The binder, an antibody Fv, covers a surface of helices, strands and loops on a large polyvalent protein associated domain-containing protein from Oscillospiraceae, including the end of the target chain. The sequence shown may be just one domain of that protein.

Target: MILTINEDAYRFKTLSEFKSSMSRGGDVEFKWKGTDYTLSSIWPNEKMKFSIGPCTRVEKDCTVYDTVDELLEYKVGGDRLRDIITQAEIIDRTL

Starting design: VH: QVQLQQSGAELARPGASVKLSCKASGYTFSDYSINWVKQRTGQGLEWIGEIVLFIDDTYYNEKFKGKATLTADKSSSTAYMQLSSLTSEDSAVYFCTRLNVFGNSHTFRLDYWGQGTLVTVSA VL: QAVVTQESALTTSPGETVTLTCRSSTGAIRELQRVNWVQEKPDHLFTGLIGGTFNRIPGVPARFSGSLIGDKAALTITGAQTEDEAIYFCALPYREDWVFGGGTKLTVL

All structures and outcomes here are computed, and none has been checked by experiment. Binder residues carry H: for the heavy chain or L: for the light chain, and target residues have no prefix. Numbering is sequential along each chain and follows no antibody scheme. Each trial is compared with the working design, the best so far.

Trial 1. Is L:R95F a favourable change for binding the target?

Result: No, it is predicted to be unfavourable. L:R95, in CDR-L3, forms a salt bridge with E17 and hydrogen bonds to the backbone of D8, A9 and R11. A phenylalanine side chain can do neither, which probably explains the setback, although the variant cannot be placed reliably on the target.

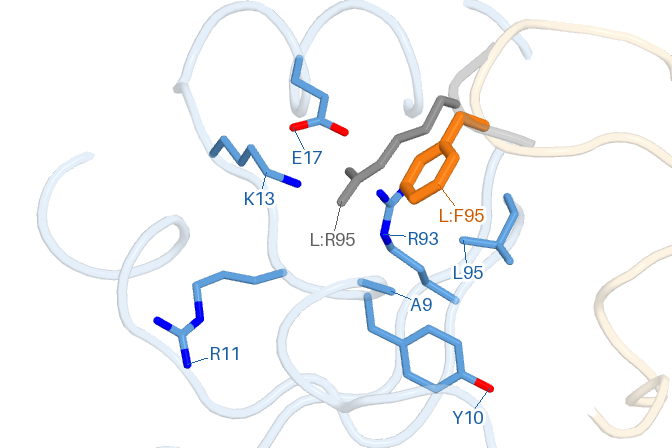
L:R95F near A9, R11 and E17, with the old side chain gray, the new one orange and target residues blue. The close-ups each come from a single predicted structure, whose polar contacts are dashed; a bond that most other predictions lack is treated as absent in the text.

Trial 2. Does binding get worse or better with H:F102Y/L:R95K?

Result: Worse, by prediction. Tyrosine adds a hydroxyl to the CDR-H3 ring that lies against W43. Lysine keeps the charge of L:R95 but lacks its branched set of hydrogen-bond donors. The variant's position is uncertain, and either edit could be responsible.

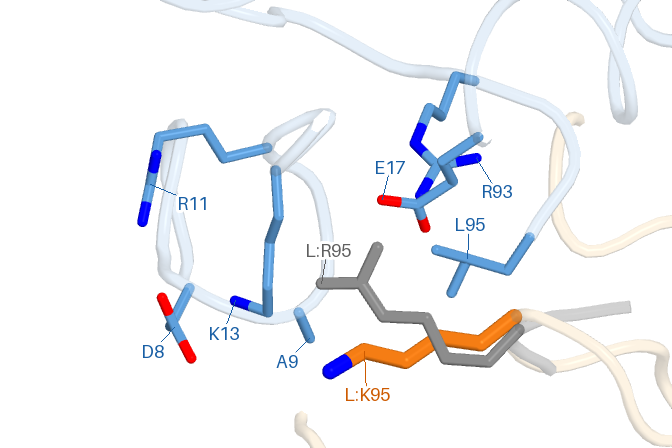
L:R95K laid onto the earlier design's pose, near D8, A9, R11 and E17.

Trial 3. True or false: H:D31R/H:F54W would outperform the working design.

Result: True, it is expected to bind better. In CDR-H1, H:D31 has no lasting contact, whereas arginine reaches E46 and forms a salt bridge. In CDR-H2, H:F54 rests on M48, while the larger tryptophan also meets R24 and W43 and hydrogen-bonds to the S23 backbone. The L:E31 backbone gains a bond to D92 too. Both edits plausibly help, and both are carried forward.

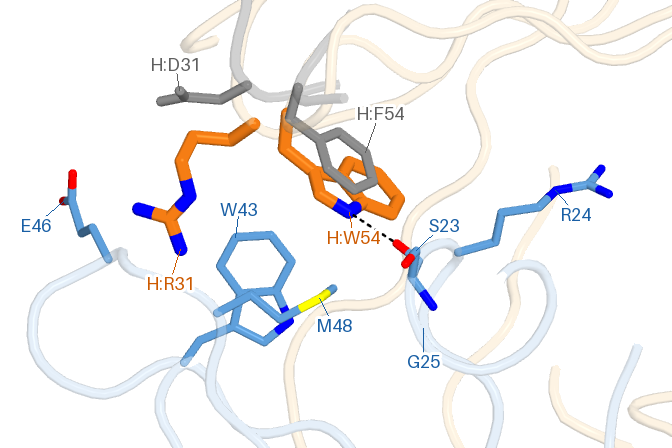
H:D31R and H:F54W with S23, R24, W43, E46 and M48.

Trial 4. What does H:W54I/L:W98A do to complex formation?

Result: Complex formation is predicted to be strongly disfavoured, and no dependable arrangement emerges. Isoleucine lacks the broad ring that H:W54 sets against R24, W43 and M48, and the donor it offers S23. L:W98 has no stable target contact but may support CDR-L3. This trial cannot separate the two effects.

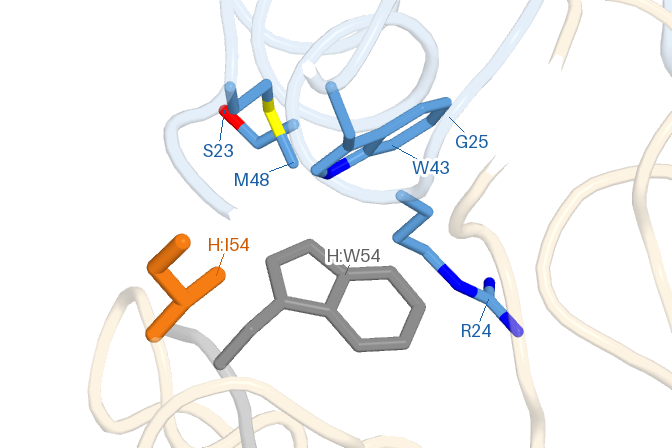
H:W54I beside S23, R24, W43 and M48.

Trial 5. Does L:P93W reduce binding to the target?

Result: No, predicted binding holds. The CDR-L3 proline only grazes L95, while tryptophan lies against both L95 and R24. Elsewhere, H:S105 gains a bond to D27 and L:R30 gains bonds to Y10 and D92, but L:E31 and L:L32 lose theirs to D92, as does L:Q33 to Y10. Gains and losses seem to cancel, and proline stays.

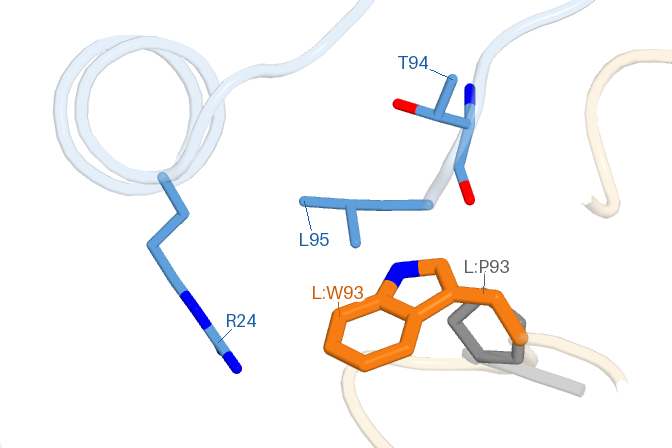
L:P93W with R24, T94 and L95.

Trial 6. Statement: H:R109A would impair recognition of the target. True?

Result: Not true; recognition is predicted to improve greatly. Neither arginine nor alanine at this CDR-H3 position touches the target consistently, so contacts do not explain the gain. Removing a long, charged side chain may help the loop settle into a suitable shape. The edit joins the working design.

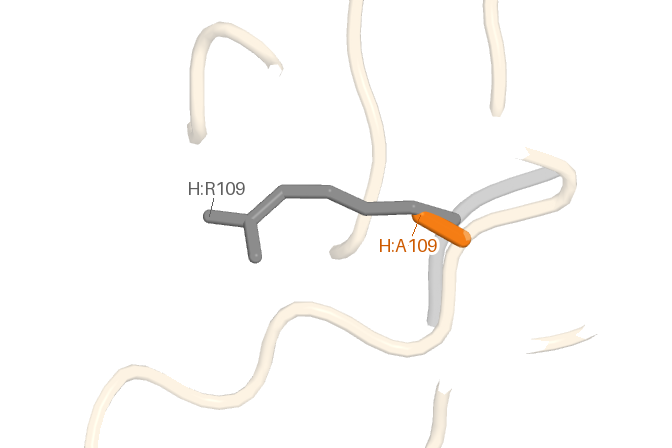
H:R109A, with no target residue close enough to be drawn.

Trial 7. Is H:Y59P a favourable change for binding?

Result: No, it is predicted to be very unfavourable. H:Y59, in CDR-H2, leans against R24, and proline gives up that contact. Proline also removes a backbone hydrogen-bond donor and may distort the local structure. New contacts from L:E31 to R57 and L:E96 to R24 do not make up the difference.

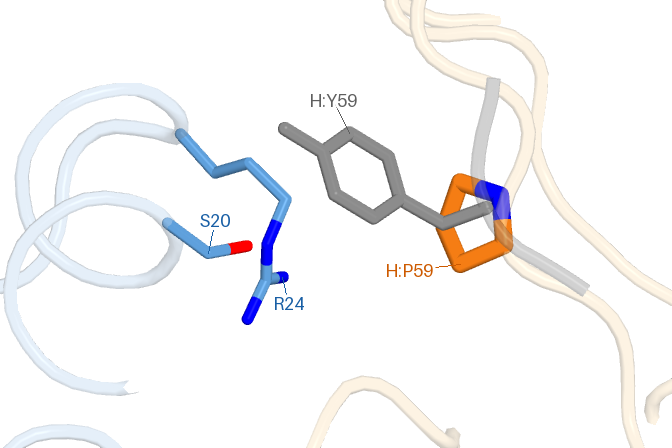
H:Y59P near S20 and R24.

Trial 8. Does binding get worse or better with H:W54I alone?

Result: Much worse, by prediction, and again the binder's placement is unreliable. The substitution is therefore harmful even with L:W98 intact. A hydrophobic side chain is apparently not enough here: the surface formed by R24, W43 and M48 seems to suit a flat aromatic ring.

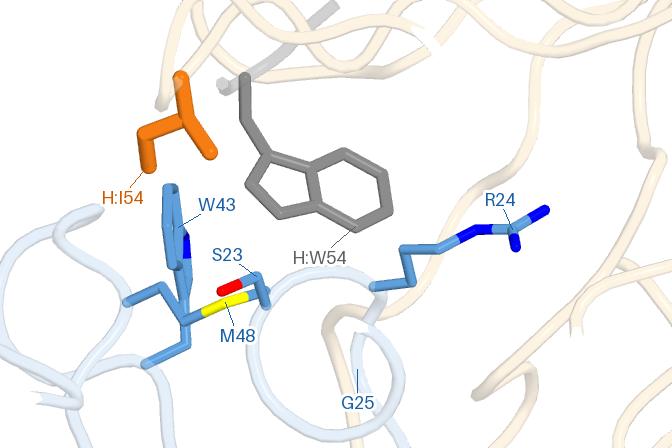
H:W54I with S23, R24, G25, W43 and M48.

Trial 9. True or false: L:P93R would outperform the working design.

Result: False, it is expected to underperform. Proline now nestles against T94 and L95. Arginine keeps the L95 contact but brings a positive charge close to R24. L:L32 also loses its hold on V28 and T94, although L:E96 gains a backbone bond with L95. Since bulky tryptophan was tolerated earlier, charge is a likelier cause than size.

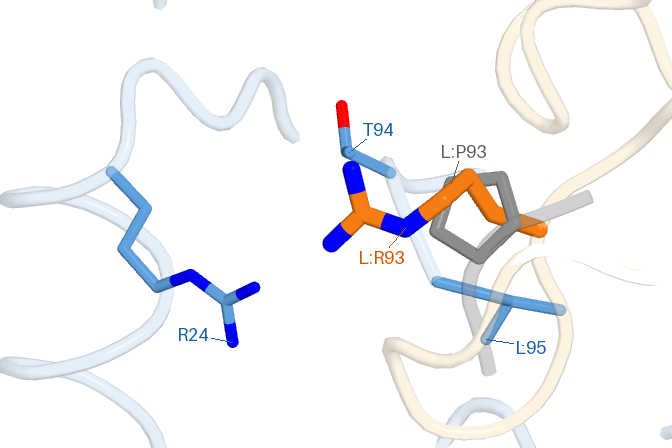
L:P93R beside R24, T94 and L95.

Trial 10. What does L:R30K/L:R95F do to complex formation?

Result: It is predicted to be strongly disfavoured. In CDR-L1, lysine preserves the contacts of L:R30 with Y10, D92 and the I91 backbone. L:F95 touches A9, E17 and L95, but the salt bridge to E17 and the bonds to D8, A9 and R11 disappear. Escaping the like charges of K13 and R93 does not compensate. Trial 1 points to L:R95F as a cause, though lysine may contribute.

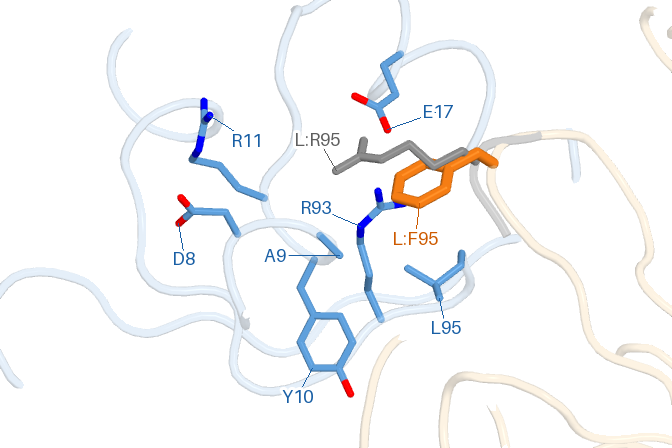
L:R95F with D8, A9, R11, E17 and L95.

Trial 11. Does L:Y94M reduce binding?

Result: Yes, it reduces predicted binding. The CDR-L3 tyrosine rests against A9 in a target helix, whereas methionine loses that contact and merely brushes L95. A rigid ring probably fills this space better than a flexible chain.

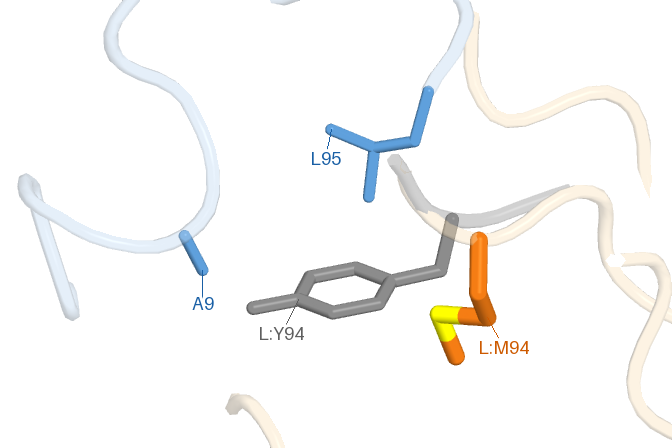
L:Y94M near A9 and L95.

Trial 12. Statement: L:L32R would impair recognition. True?

Result: True, recognition is predicted to suffer. L:L32, in CDR-L1, fits against D27, V28, D92 and R93, while its backbone bonds to D92 and T94. Arginine gains salt bridges with D27 and E29 but loses V28 and the T94 bonds, and its neighbours L:R30 and L:E31 lose contact with D92. Close fit seems to count for more here than opposite charge.

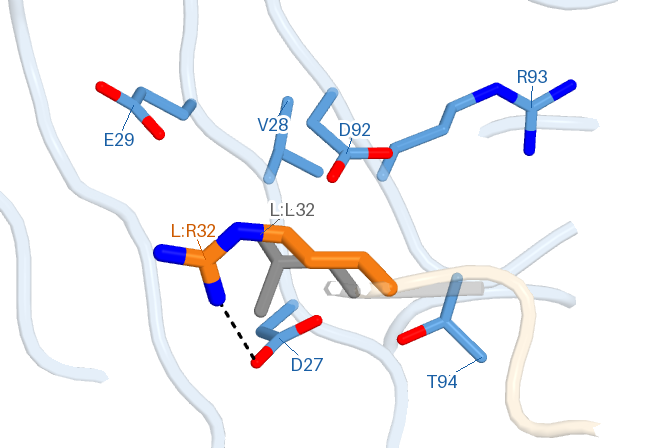
L:L32R with D27, V28, E29, D92 and T94.

Trial 13. Is H:R31S/L:L32R a favourable change for binding?

Result: No, it is predicted to be unfavourable. The short, neutral serine hardly reaches E46, and the salt bridge is gone. L:R32 again trades V28 and T94 for charge pairing with D27 and E29. Because L:L32R does harm by itself, the cost of the serine remains unclear.

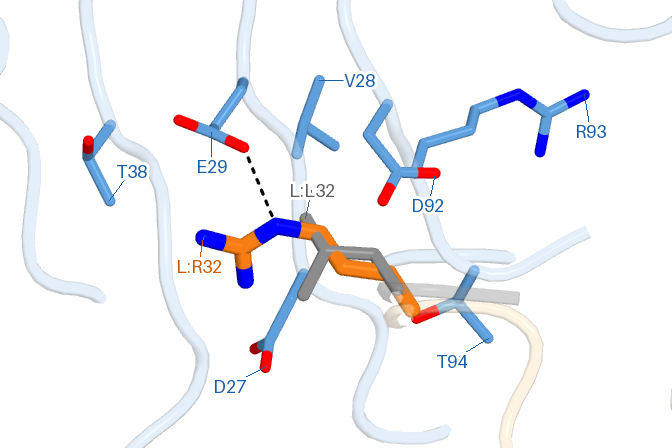
L:L32R among D27, V28, E29, D92, R93 and T94.

Trial 14. Does binding get worse or better with L:E96G?

Result: Better, by prediction. This CDR-L3 glutamate forms a salt bridge with R24 in the starting design, but by now only its backbone bonds to R24. Glycine keeps that bond and adds one between its backbone and that of L95, perhaps because the loop can bend more freely. L:R30 loses its bond to I91. The edit is carried forward.

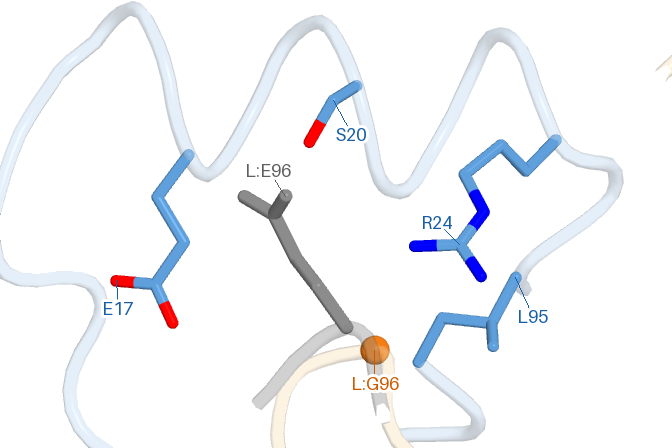
L:E96G near E17, S20, R24 and L95.

Trial 15. True or false: H:Y59H would outperform the working design.

Result: False, the two are expected to tie. Histidine keeps tyrosine's contact with R24, though the S20 contact and a backbone bond between L:L32 and T94 are lost. Given the outcome with proline, a ring lying against R24 may be the main requirement. Tyrosine stays.

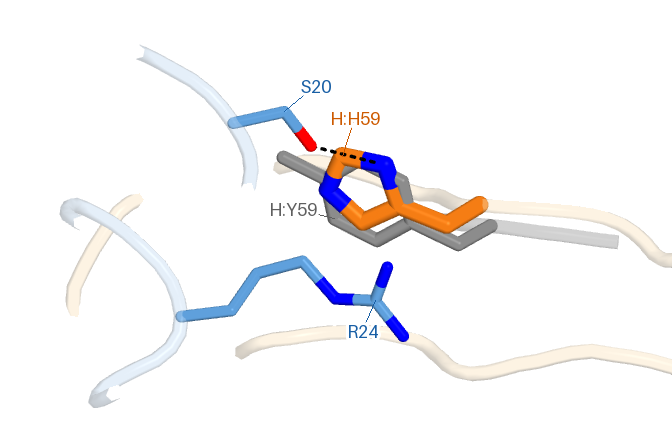
H:Y59H with S20 and R24.

Trial 16. What does H:N104Y do to complex formation?

Result: It is predicted to leave it about unchanged. The CDR-H3 asparagine only skims I42, and tyrosine finds no lasting partner. The position seems to lie at the fringe of the interface, and the edit is not kept.

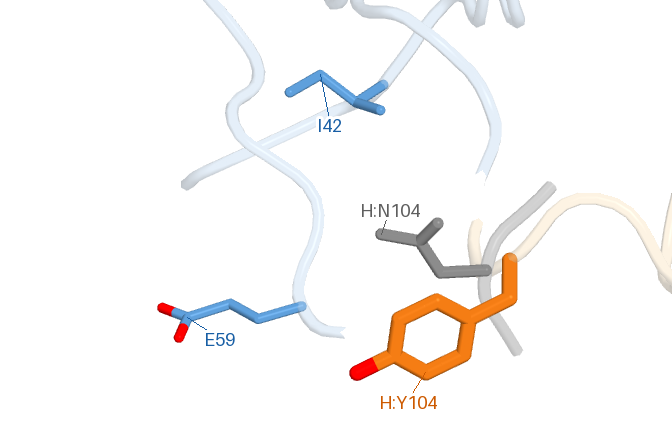
H:N104Y near I42 and E59.

Trial 17. Does H:F102L reduce binding?

Result: No, predicted binding holds. Leucine sits against W43 as phenylalanine does, which suggests that this spot needs hydrophobic bulk but not necessarily a ring. With nothing gained, phenylalanine remains.

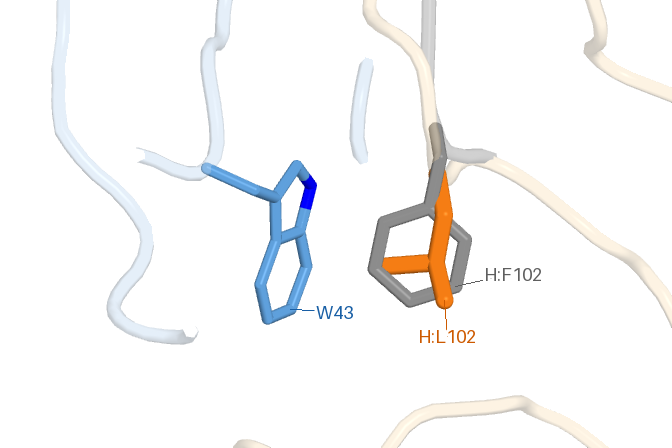
H:F102L beside W43.

Trial 18. Statement: L:R30H/L:L32R would impair recognition. True?

Result: True, recognition is predicted to be impaired. The shorter histidine still touches D92 but loses arginine's contact with I5. L:R32 forms a salt bridge with E29, yet gives up V28, R93 and the backbone-to-backbone bond with T94. This agrees with the earlier L:L32R trials and leaves the effect of histidine unresolved.

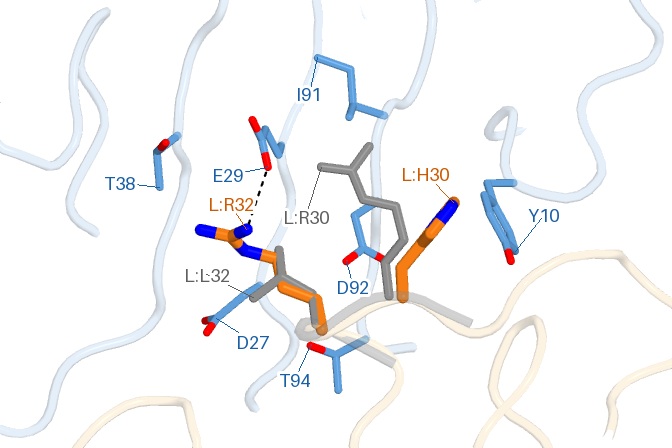
L:R30H and L:L32R with Y10, D27, E29, D92 and T94.

The best design overall comes from trial 14 and carries H:D31R/H:F54W/H:R109A/L:E96G. It is predicted to bind far better than the starting design, and its interface is modelled with confidence.

Final design: VH: QVQLQQSGAELARPGASVKLSCKASGYTFSRYSINWVKQRTGQGLEWIGEIVLWIDDTYYNEKFKGKATLTADKSSSTAYMQLSSLTSEDSAVYFCTRLNVFGNSHTFALDYWGQGTLVTVSA VL: QAVVTQESALTTSPGETVTLTCRSSTGAIRELQRVNWVQEKPDHLFTGLIGGTFNRIPGVPARFSGSLIGDKAALTITGAQTEDEAIYFCALPYRGDWVFGGGTKLTVL

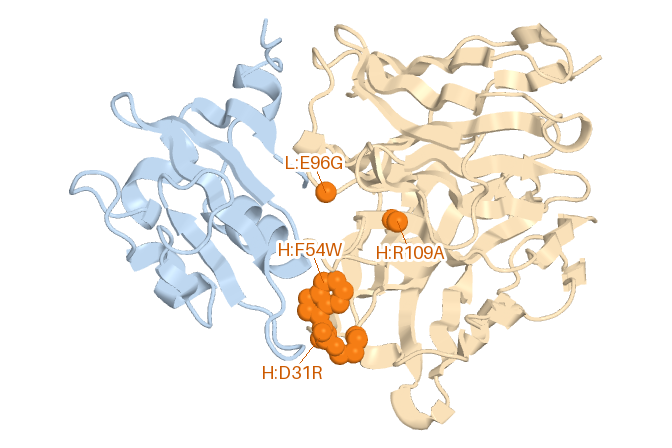
The whole final complex, with the target pale blue, the binder pale orange and side chains that differ from the start as orange spheres.

On the heavy chain, the predictions favour a broad aromatic at H:54 against R24, W43 and M48, with tryptophan also bonding to the S23 backbone. They favour tyrosine or histidine at H:59 beside R24, and phenylalanine or leucine at H:102 against W43. Arginine at H:31 complements E46, though its contribution was never isolated. Alanine at H:109 is strongly preferred to arginine despite making no lasting contact.

On the light chain, they favour arginine at L:95 to engage E17 and the backbone of A9 and R11, and tyrosine at L:94 against A9. Leucine at L:32 fits against V28 while its backbone bonds to D92 and T94, and glycine at L:96 offers backbone bonds to R24 and L95. The salt bridges from H:E50 to R24 and L:R34 to D27 appear in both the starting and final designs but were not tested.

The predictions argue against isoleucine at H:54, proline at H:59, methionine at L:94, phenylalanine at L:95 and a positive charge near R24 at L:93. They also argue against arginine at L:32, where new salt bridges come at the expense of a close fit.